# Changing an antibody Fv against a MORN repeat variant

The target is a MORN repeat variant from Pseudomonadota: MQGKTRYANGQPVFRQEDELLTYYFKTGLKKAQGRSVAGVMQGEWLFWRETGELWQIGHFRDGVKHGDWLRLARDGSVEKRETFAEGKAVRGAAP

The starting Fv, with VH and VL each numbered sequentially: VH: QVQLVQSGAEVKKPGASVKVSCKGSGYSEDINGLHWVRQAPGQRLEWIGEINEFFIIPRYNQKFKGRVTLTVDISASTAYMELSSLRSEDTAVYYCARITETTYTISIWGQGTLVTVSS VL: DVVMTQSPLSLPVTPGEPASISCRSSQSLLRSAGYNDLNWYLQKPGQSPQLLIYGASYRASGVPDRFSGSGSGTDFTLKISRVEAEDVGVYYCMQDYTKILTFGQGTKVEIK

Modelled complex:
């Protein structure tokens, strides 16, 4: 990885451990996490709000949105569900 | 409802830099990006790049590689496009634009910022 | 880069008459899910562009039903069933299939 990997306060912006890539807020809390292979996001990714609660659960294939994407309200209830193919929302035929 | 309000017109000399701001209101917490597009007088629209506010990772049209920098200040809901080493052919109206959740394509445009490069 | 080619580049019209604008891409814009990454914009004089049609055929919110889009793959058409004075401006097709977004040359629609 070339370039900046830390916030001004010294907190790491991200950490790669094998295929697991974790991004952080300046506070040190997790911001996003999932599989990244040779810099390309794959499979399930989790996203958190800065306050720590889960914000989104989604999927990538070859670095683009793929499959189901779930957005959660701050209370944990489902706010929105969408299905993606090749980075675009599936229209018309989606269940 | 999202609105995009851009900074005012700029007049610059060749070789200078310009930084255009784009302030949003009513942003969704979606991870989709903010786009920048320009239009020189009498020319077609030309895509400059995209920055995803969540990851703060820009993508650029290779035509502008090395001269354009896209950034975001999330706390101020403001994005910036900086173009360096200005030339007369950079004279254009510069737009920021966002995707909406209903279309997943560029839908909401700022009012545009005229940048004039002249000696 | 995907080249987007519009025809005609200038389209004088009489109010109340239909209008048709063609857009051709240098490669297919059809996704495997059956969605085309082709969009149409209108830029009225002195204004920012506004989205008319997305996904080749879906009207954006608030767009009158006299506007319709059709086509798939490499050939796309925007139709205005009855042109009104407020429809004047430059129409652009745009593809967002590839990483670099590209626009057509524009078709200037004006009252003759």
């Amino acid at each position: 990885m070339q370039g900046k990997t830390r916030y001004a306060n010294g907190q790491p912006v991200f950490r790669q451990e094998d295929e697991l890539l974790t991004y952080y807020f300046k506070t040190g809390l997790k911001k996003a996490q999932g599989r990244s292979v040779a810099g390309v996001m794959q499979g399930e990714w989790l996203f958190w709000r800065e306050t720590g609660e889960l914000w989104q659960i989604g999927h990538f294939r070859d670095g683009v949105k793929h499959g189901d994407w779930l957005r959660l309200a701050r209370d944990g209830s489902v706010e929105k569900r969408e299905t993606f193919a090749e980075g675009k929302a599936v229209r018309g035929a989606a269940p | 409802q999202v609105q995009l309000v851009q900074s005012g017109a700029e007049v610059k000399k060749p070789g200078a830099s310009v930084k255009v701001s784009c302030k949003g209101s009513g942003y969704s917490e979606d991870i989709n990006g903010l786009h920048w597009v320009r239009q020189a007088p009498g020319q077609r629209l030309e895509w400059i790049g995209e920055i995803n506010e969540f990851f703060i990772i820009p993508r650029y049209n290779q035509k502008f590689k090395g001269r354009v920098t896209l950034t975001v200040d999330i706390s101020a809901s403001t994005a910036y496009m900086e173009l360096s080493s200005l030339r007369s052919e950079d004279t254009a109206v510069y737009y920021c634009a966002r995707i909406t959740e209903t279309t997943y394509t560029i839908s909401i445009w700022g009012q545009g910022t005229l940048v004039t490069v002249s000696s | 880069d995907v080249v987007m080619t519009q025809s005609p580049l200038s389209l004088p019209v009489t109010p109340g008459e239909p209008a048709s604008i063609s857009c051709r891409s240098s490669q297919s814009l059809l996704r495997s899910a059956g969605y085309n990454d082709l969009n149409w914009y209108l830029q009225k004089p002195g204004q920012s562009p506004q989205l008319l049609i997305y996904g080749a055929s879906y009207r954006a919110s608030g767009v009158p039903d006299r506007f319709s889009g059709s086509g798939s793959g490499t050939d796309f058409t925007l139709k205005i069933s009855r042109v009104e004075a407020e429809d004047v401006g430059v129409y652009y097709c745009m593809q967002d299939y590839t990483k670099i977004l590209t626009f057509g040359q524009g078709t200037k629609v004006e009252i003759k």

Every effect described here rests on a model's assessment of a predicted interface, so structures and outcomes alike are computed rather than measured.

1. VH F55R in CDR-H2, with VL S32I in CDR-L1, is disfavored by the calculation relative to the start. An aromatic ring becomes a positive side chain, and a small polar residue becomes hydrophobic. Neither design is placed reliably on the target, so contacts cannot explain the result.

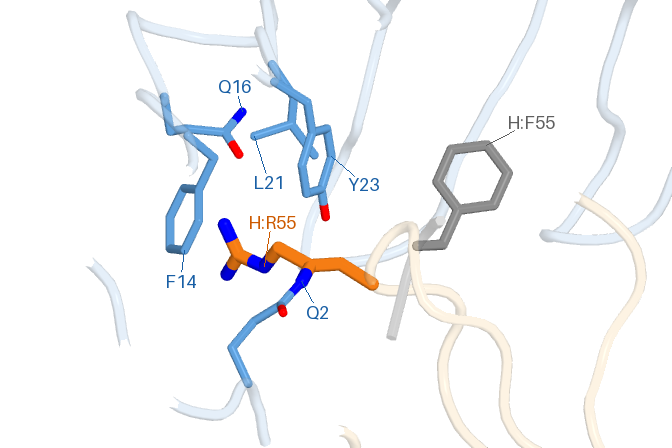
VH F55R near target Phe14, Leu21 and Tyr23, with the old binder laid onto the new pose, the old side chain gray, the new one orange and target residues blue. Here and below, any dashes link polar atoms that lie close in one sampled model; only those that persist from model to model count as bonds in the text.

2. With VH F55Y/Y104D and VL S32D/Y54N, predicted affinity falls. The changes remove rings from CDR-H3 and the VL framework and add negative charge, but there is still no dependable pose to interpret. The start remains the running best.

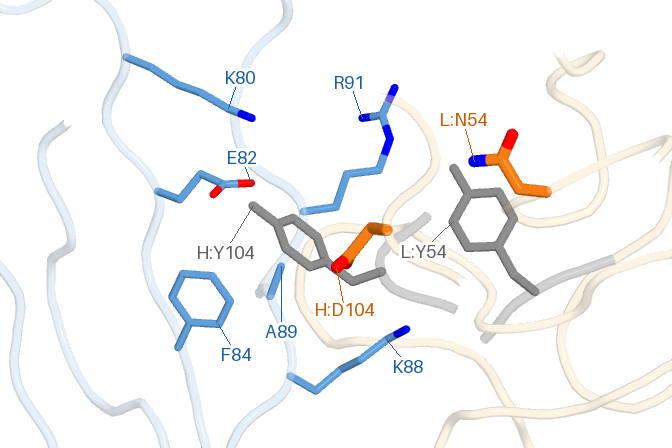
VH Y104D and VL Y54N, with target Glu82, Phe84, Lys88 and Arg91.

3. VH S107D with VL Y35E is more likely to bind, by the model, and becomes the running best. A pose now emerges, in which VL Glu35 in CDR-L1 rests against target Arg91, while VH Asp107 in CDR-H3 makes no lasting contact. An acid plausibly suits that arginine, though either change could be responsible.

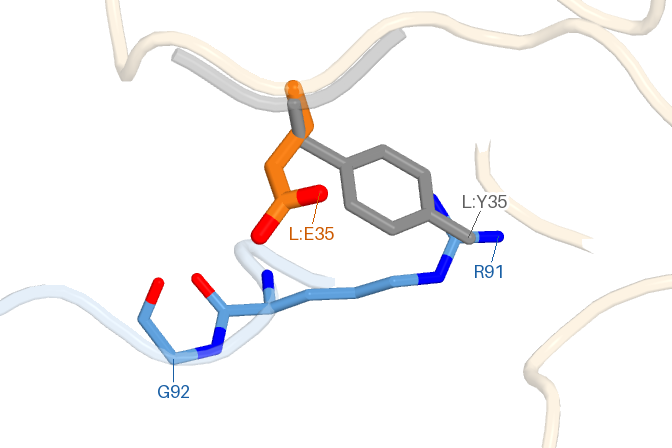
VL Y35E near target Arg91 and Gly92, with the old binder laid onto the new pose.

4. VH T105S with VL A33T raises predicted affinity, and both are kept. VH Ser105 grazes target Arg91, and VL Thr33 brushes target Ala85 as well as Val90, which the alanine already reached. The gain may arise elsewhere: VH Glu29 now forms a salt bridge with target Arg49 and lies against Trp55, and VL Glu35 forms one with target Arg91.

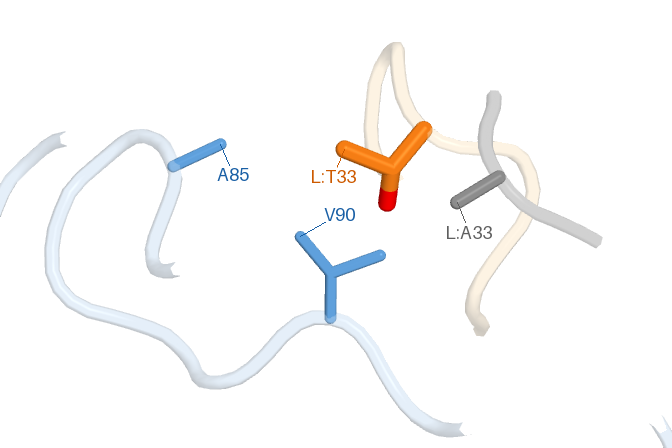
VL A33T beside target Ala85 and Val90.

5. VH F54N/Y104F is strongly disfavored, and the model can no longer place the Fv reliably. In the running best, VH Phe54 in CDR-H2 sits against target Lys31, Ala32, Phe47 and Trp55, with a backbone hydrogen bond to Lys31. VH Tyr104 in CDR-H3 hydrogen-bonds to target Glu82 and also meets Phe84 and Ala89. Asparagine probably covers the aromatic patch poorly, and phenylalanine lacks tyrosine's hydroxyl.

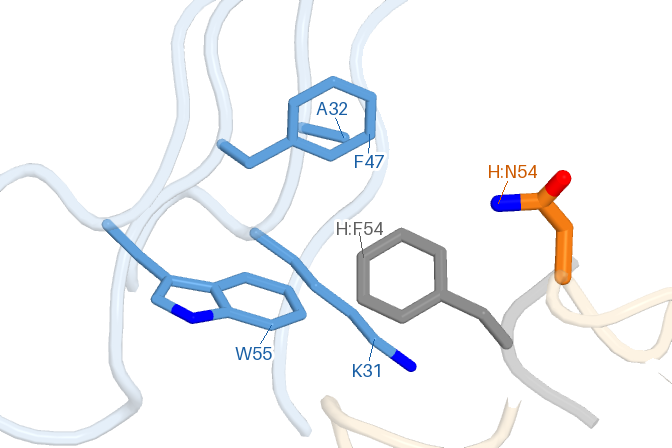
VH F54N laid onto the earlier pose, with target Lys31, Ala32, Phe47 and Trp55.

6. Predicted affinity falls steeply with VH Y104R and VL Y58S, and no trustworthy pose remains. A flexible cation replaces the ring lying against target Glu82, Phe84 and Ala89, while CDR-L2 loses the tyrosine that leaned on target Arg91. Arginine could in principle pair with Glu82, but apparently cannot make up for removing both rings.

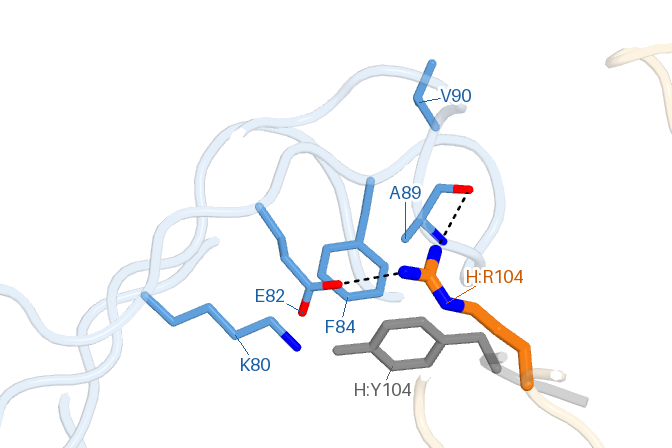
VH Y104R, with target Lys80, Glu82, Phe84 and Ala89.

7. VH E101S with VL G55S is less likely to bind, by the model. VH Glu101 in CDR-H3 forms salt bridges with target Arg71 and Lys80, whereas serine manages only a hydrogen bond to Lys80. VL position 55 skims target Arg91 either way. The missing charge is a likely cause, although VH Glu29 also loses its contacts. A new bridge from VL Asp37 to target Lys88 does not compensate.

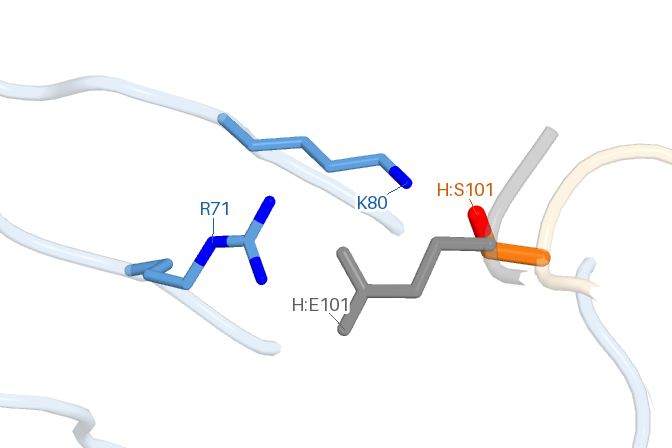
VH E101S beside target Arg71 and Lys80.

8. The calculation disfavors VL Y54E/D96E. VL Glu54 adds a salt bridge to target Arg91, and VL Glu96 in CDR-L3 preserves the aspartate's bonds to target Lys88. However, the pose moves, and CDR-H3 loses its bridge to target Lys80, its backbone hydrogen bond to Arg91 and its contact with Phe84. Those losses seem to outweigh the local gains.

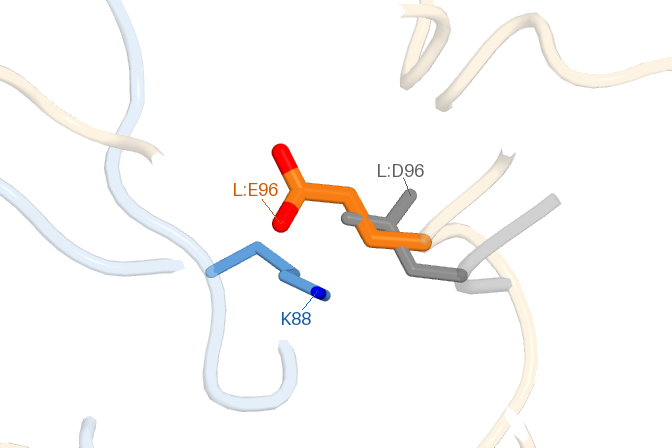
VL D96E beside target Lys88.

9. VH I31L/N32D with VL R31N/K99R is favored and becomes the running best. VL Arg31 paired with target Glu86 but put a positive charge near Lys88; asparagine keeps the Lys88 contact without that repulsion. VL Thr33 now meets this lysine and VL Asp37 bridges to it, while VL Glu35 and Asp96 lose their bridges. In CDR-H1, Leu31 retains target Phe47, Trp55 and Trp69 but leaves Lys65, which VH Asp32 touches only lightly. VL Arg99 makes no stable contact. Relieved repulsion is a reasonable explanation, but no change is isolated.

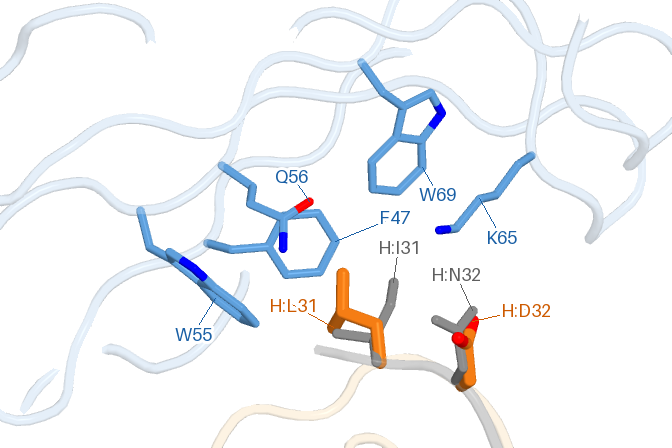
VH I31L/N32D, with target Phe47, Trp55, Lys65 and Trp69.

10. VH L31Y/F54Q/F55L with VL Y97D is much less likely to bind, by the model, and its placement becomes uncertain. The three replaced VH residues covered a largely aromatic surface, with Phe55 against target Tyr23, Met41, Trp45 and Phe47. VL Tyr97 only grazed target Lys88, so disruption of the VH cluster is the likelier cause.

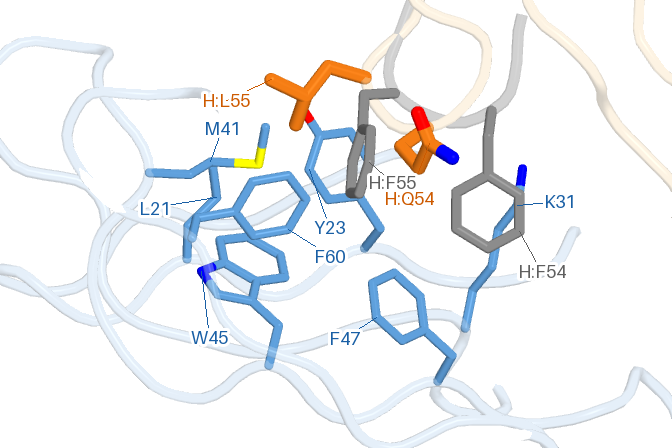
VH F54Q/F55L laid onto the earlier pose, with target Tyr23, Met41, Trp45 and Phe47.

11. VH F55Y/I57L lowers predicted affinity. VH Tyr55 gives up the phenylalanine's packing and makes a backbone hydrogen bond to target Lys31, while VH Leu57 newly reaches target Met1, Leu21, Tyr23 and Met41. The Fv shifts, and VH Leu31 loses target Phe47 and Trp55. The added hydroxyl may fit poorly in this hydrophobic site.

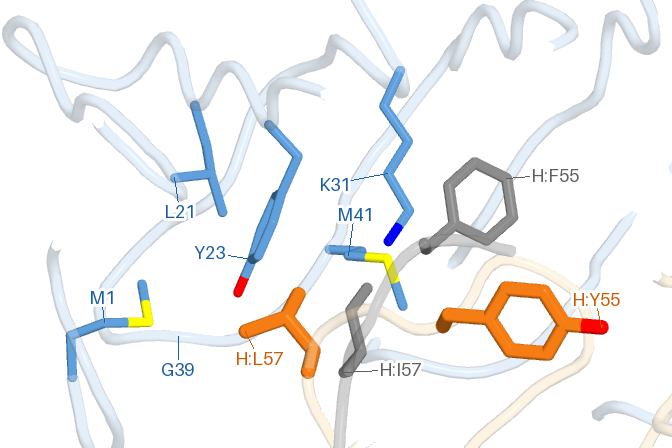
VH F55Y/I57L near target Tyr23, Lys31 and Met41, with the old binder laid onto the new pose.

12. The candidate carrying VH D30K and VL D96Q is disfavored. VH position 30 still brushes target Trp55, and VL position 96 keeps its backbone hydrogen bond to target Lys88. The contacts offer no explanation, though a more positive binder may suit this lysine- and arginine-rich site less well.

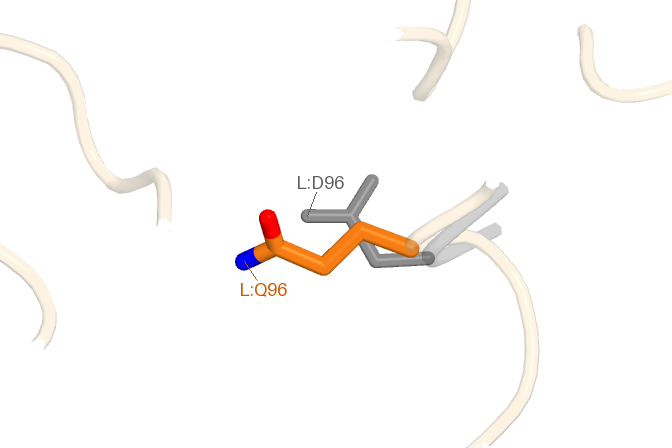
VL D96Q, with no target residue close enough to draw.

13. With VH Y104F and VL E35D, predicted affinity falls. VH Phe104 lies against target Glu82, Phe84 and Ala89 but loses the hydrogen bond to Glu82. VL Asp35 gains a salt bridge to target Arg91, where the glutamate had no persistent contact. A fall despite that gain suggests that the tyrosine hydroxyl matters.

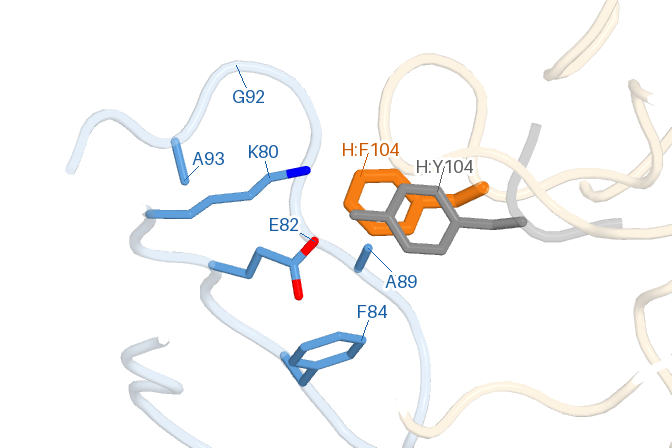
VH Y104F, with target Glu82, Phe84 and Ala89.

14. VH E53P/I56K is favored by the calculation and carried forward. Neither new CDR-H2 residue holds a target contact, whereas VH Ile56 had skimmed target Gln2, Gly3 and Val13. VH Glu29 also loses its bridge to target Arg49. Contacts do not account for the gain; proline might help shape the loop bearing VH Phe54 and Phe55.

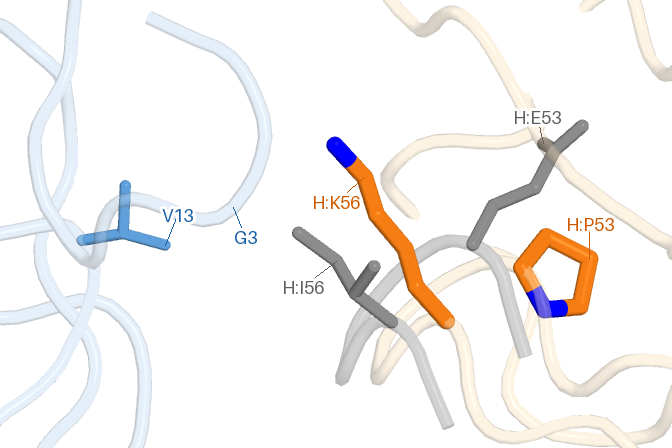
VH E53P/I56K, with target Gly3 and Val13.

15. VH E29L/Y104L brings a large fall in predicted affinity, leaving no reliable pose. VH Glu29 had rested on target Trp55, and VH Tyr104 on target Glu82, Phe84 and Ala89. Leucine offers neither tyrosine's flat ring nor its hydroxyl, which fits the earlier replacements there, although the change at position 29 may contribute.

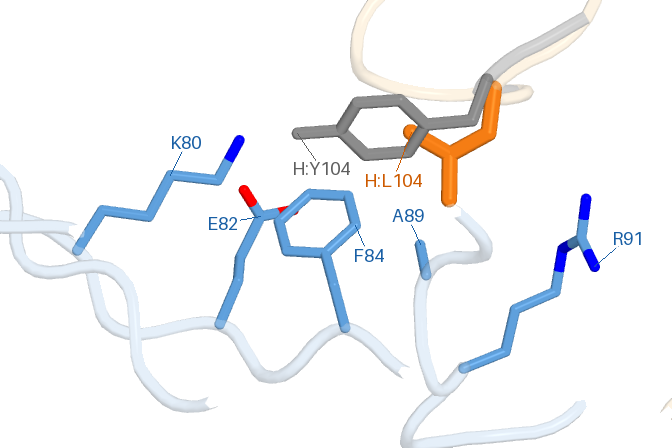
VH Y104L laid onto the earlier pose, with target Glu82, Phe84 and Ala89.

16. VH L34V/K56I/P58A/T102E is less likely to bind, by the model. None of these positions holds a target contact before or after. Yet VH Glu29 loses target Trp55, VH Phe55 loses target Trp45, and VH Asp32 loses the bridge it makes to target Lys65 in the running best. The effect is probably indirect, through loop shape.

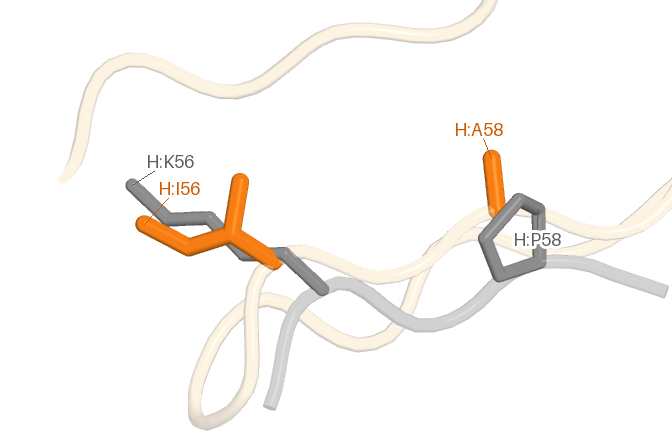
VH K56I/P58A, with no target residue close enough to draw.

The overall best is candidate 14, which has a confidently predicted interface and is strongly favored over the start. It carries VH I31L/N32D/E53P/I56K/T105S/S107D and VL R31N/A33T/Y35E/K99R.

Its sequence is: VH: QVQLVQSGAEVKKPGASVKVSCKGSGYSEDLDGLHWVRQAPGQRLEWIGEINPFFKIPRYNQKFKGRVTLTVDISASTAYMELSSLRSEDTAVYYCARITETTYSIDIWGQGTLVTVSS VL: DVVMTQSPLSLPVTPGEPASISCRSSQSLLNSTGENDLNWYLQKPGQSPQLLIYGASYRASGVPDRFSGSGSGTDFTLKISRVEAEDVGVYYCMQDYTRILTFGQGTKVEIK

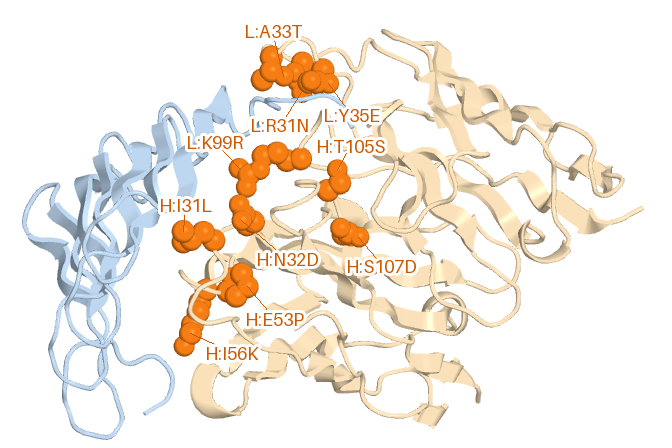
The whole final complex, with the target pale blue, the binder pale orange and side chains that differ from the start as orange spheres.

What this target wants has to be inferred from changes made in groups. The predictions favor hydrophobic cover for its aromatic strands: VH Leu31 on target Phe47 and Trp69, VH Phe54 on target Lys31, Ala32 and Phe47, and VH Phe55 on target Tyr23, Met41, Trp45 and Phe47. At VH position 104 they favor tyrosine, with a ring for target Phe84 and Ala89 and a hydroxyl for Glu82.

Around these, they favor acids facing basic residues: VH Glu101 with target Arg71 and Lys80, VH Asp32 with target Lys65, and VL Asp37 with target Lys88. Neutral VL Asn31 and Thr33 also meet that lysine, while VL Glu35, Tyr54 and Tyr58 lie against target Arg91.

The predictions argue against replacing the rings at VH 54, 55 and 104, even conservatively, removing the acid at VH 101, or placing a positive side chain beside target Lys88. An extra salt bridge is not enough by itself, especially when it comes at the cost of existing packing or hydrogen bonds.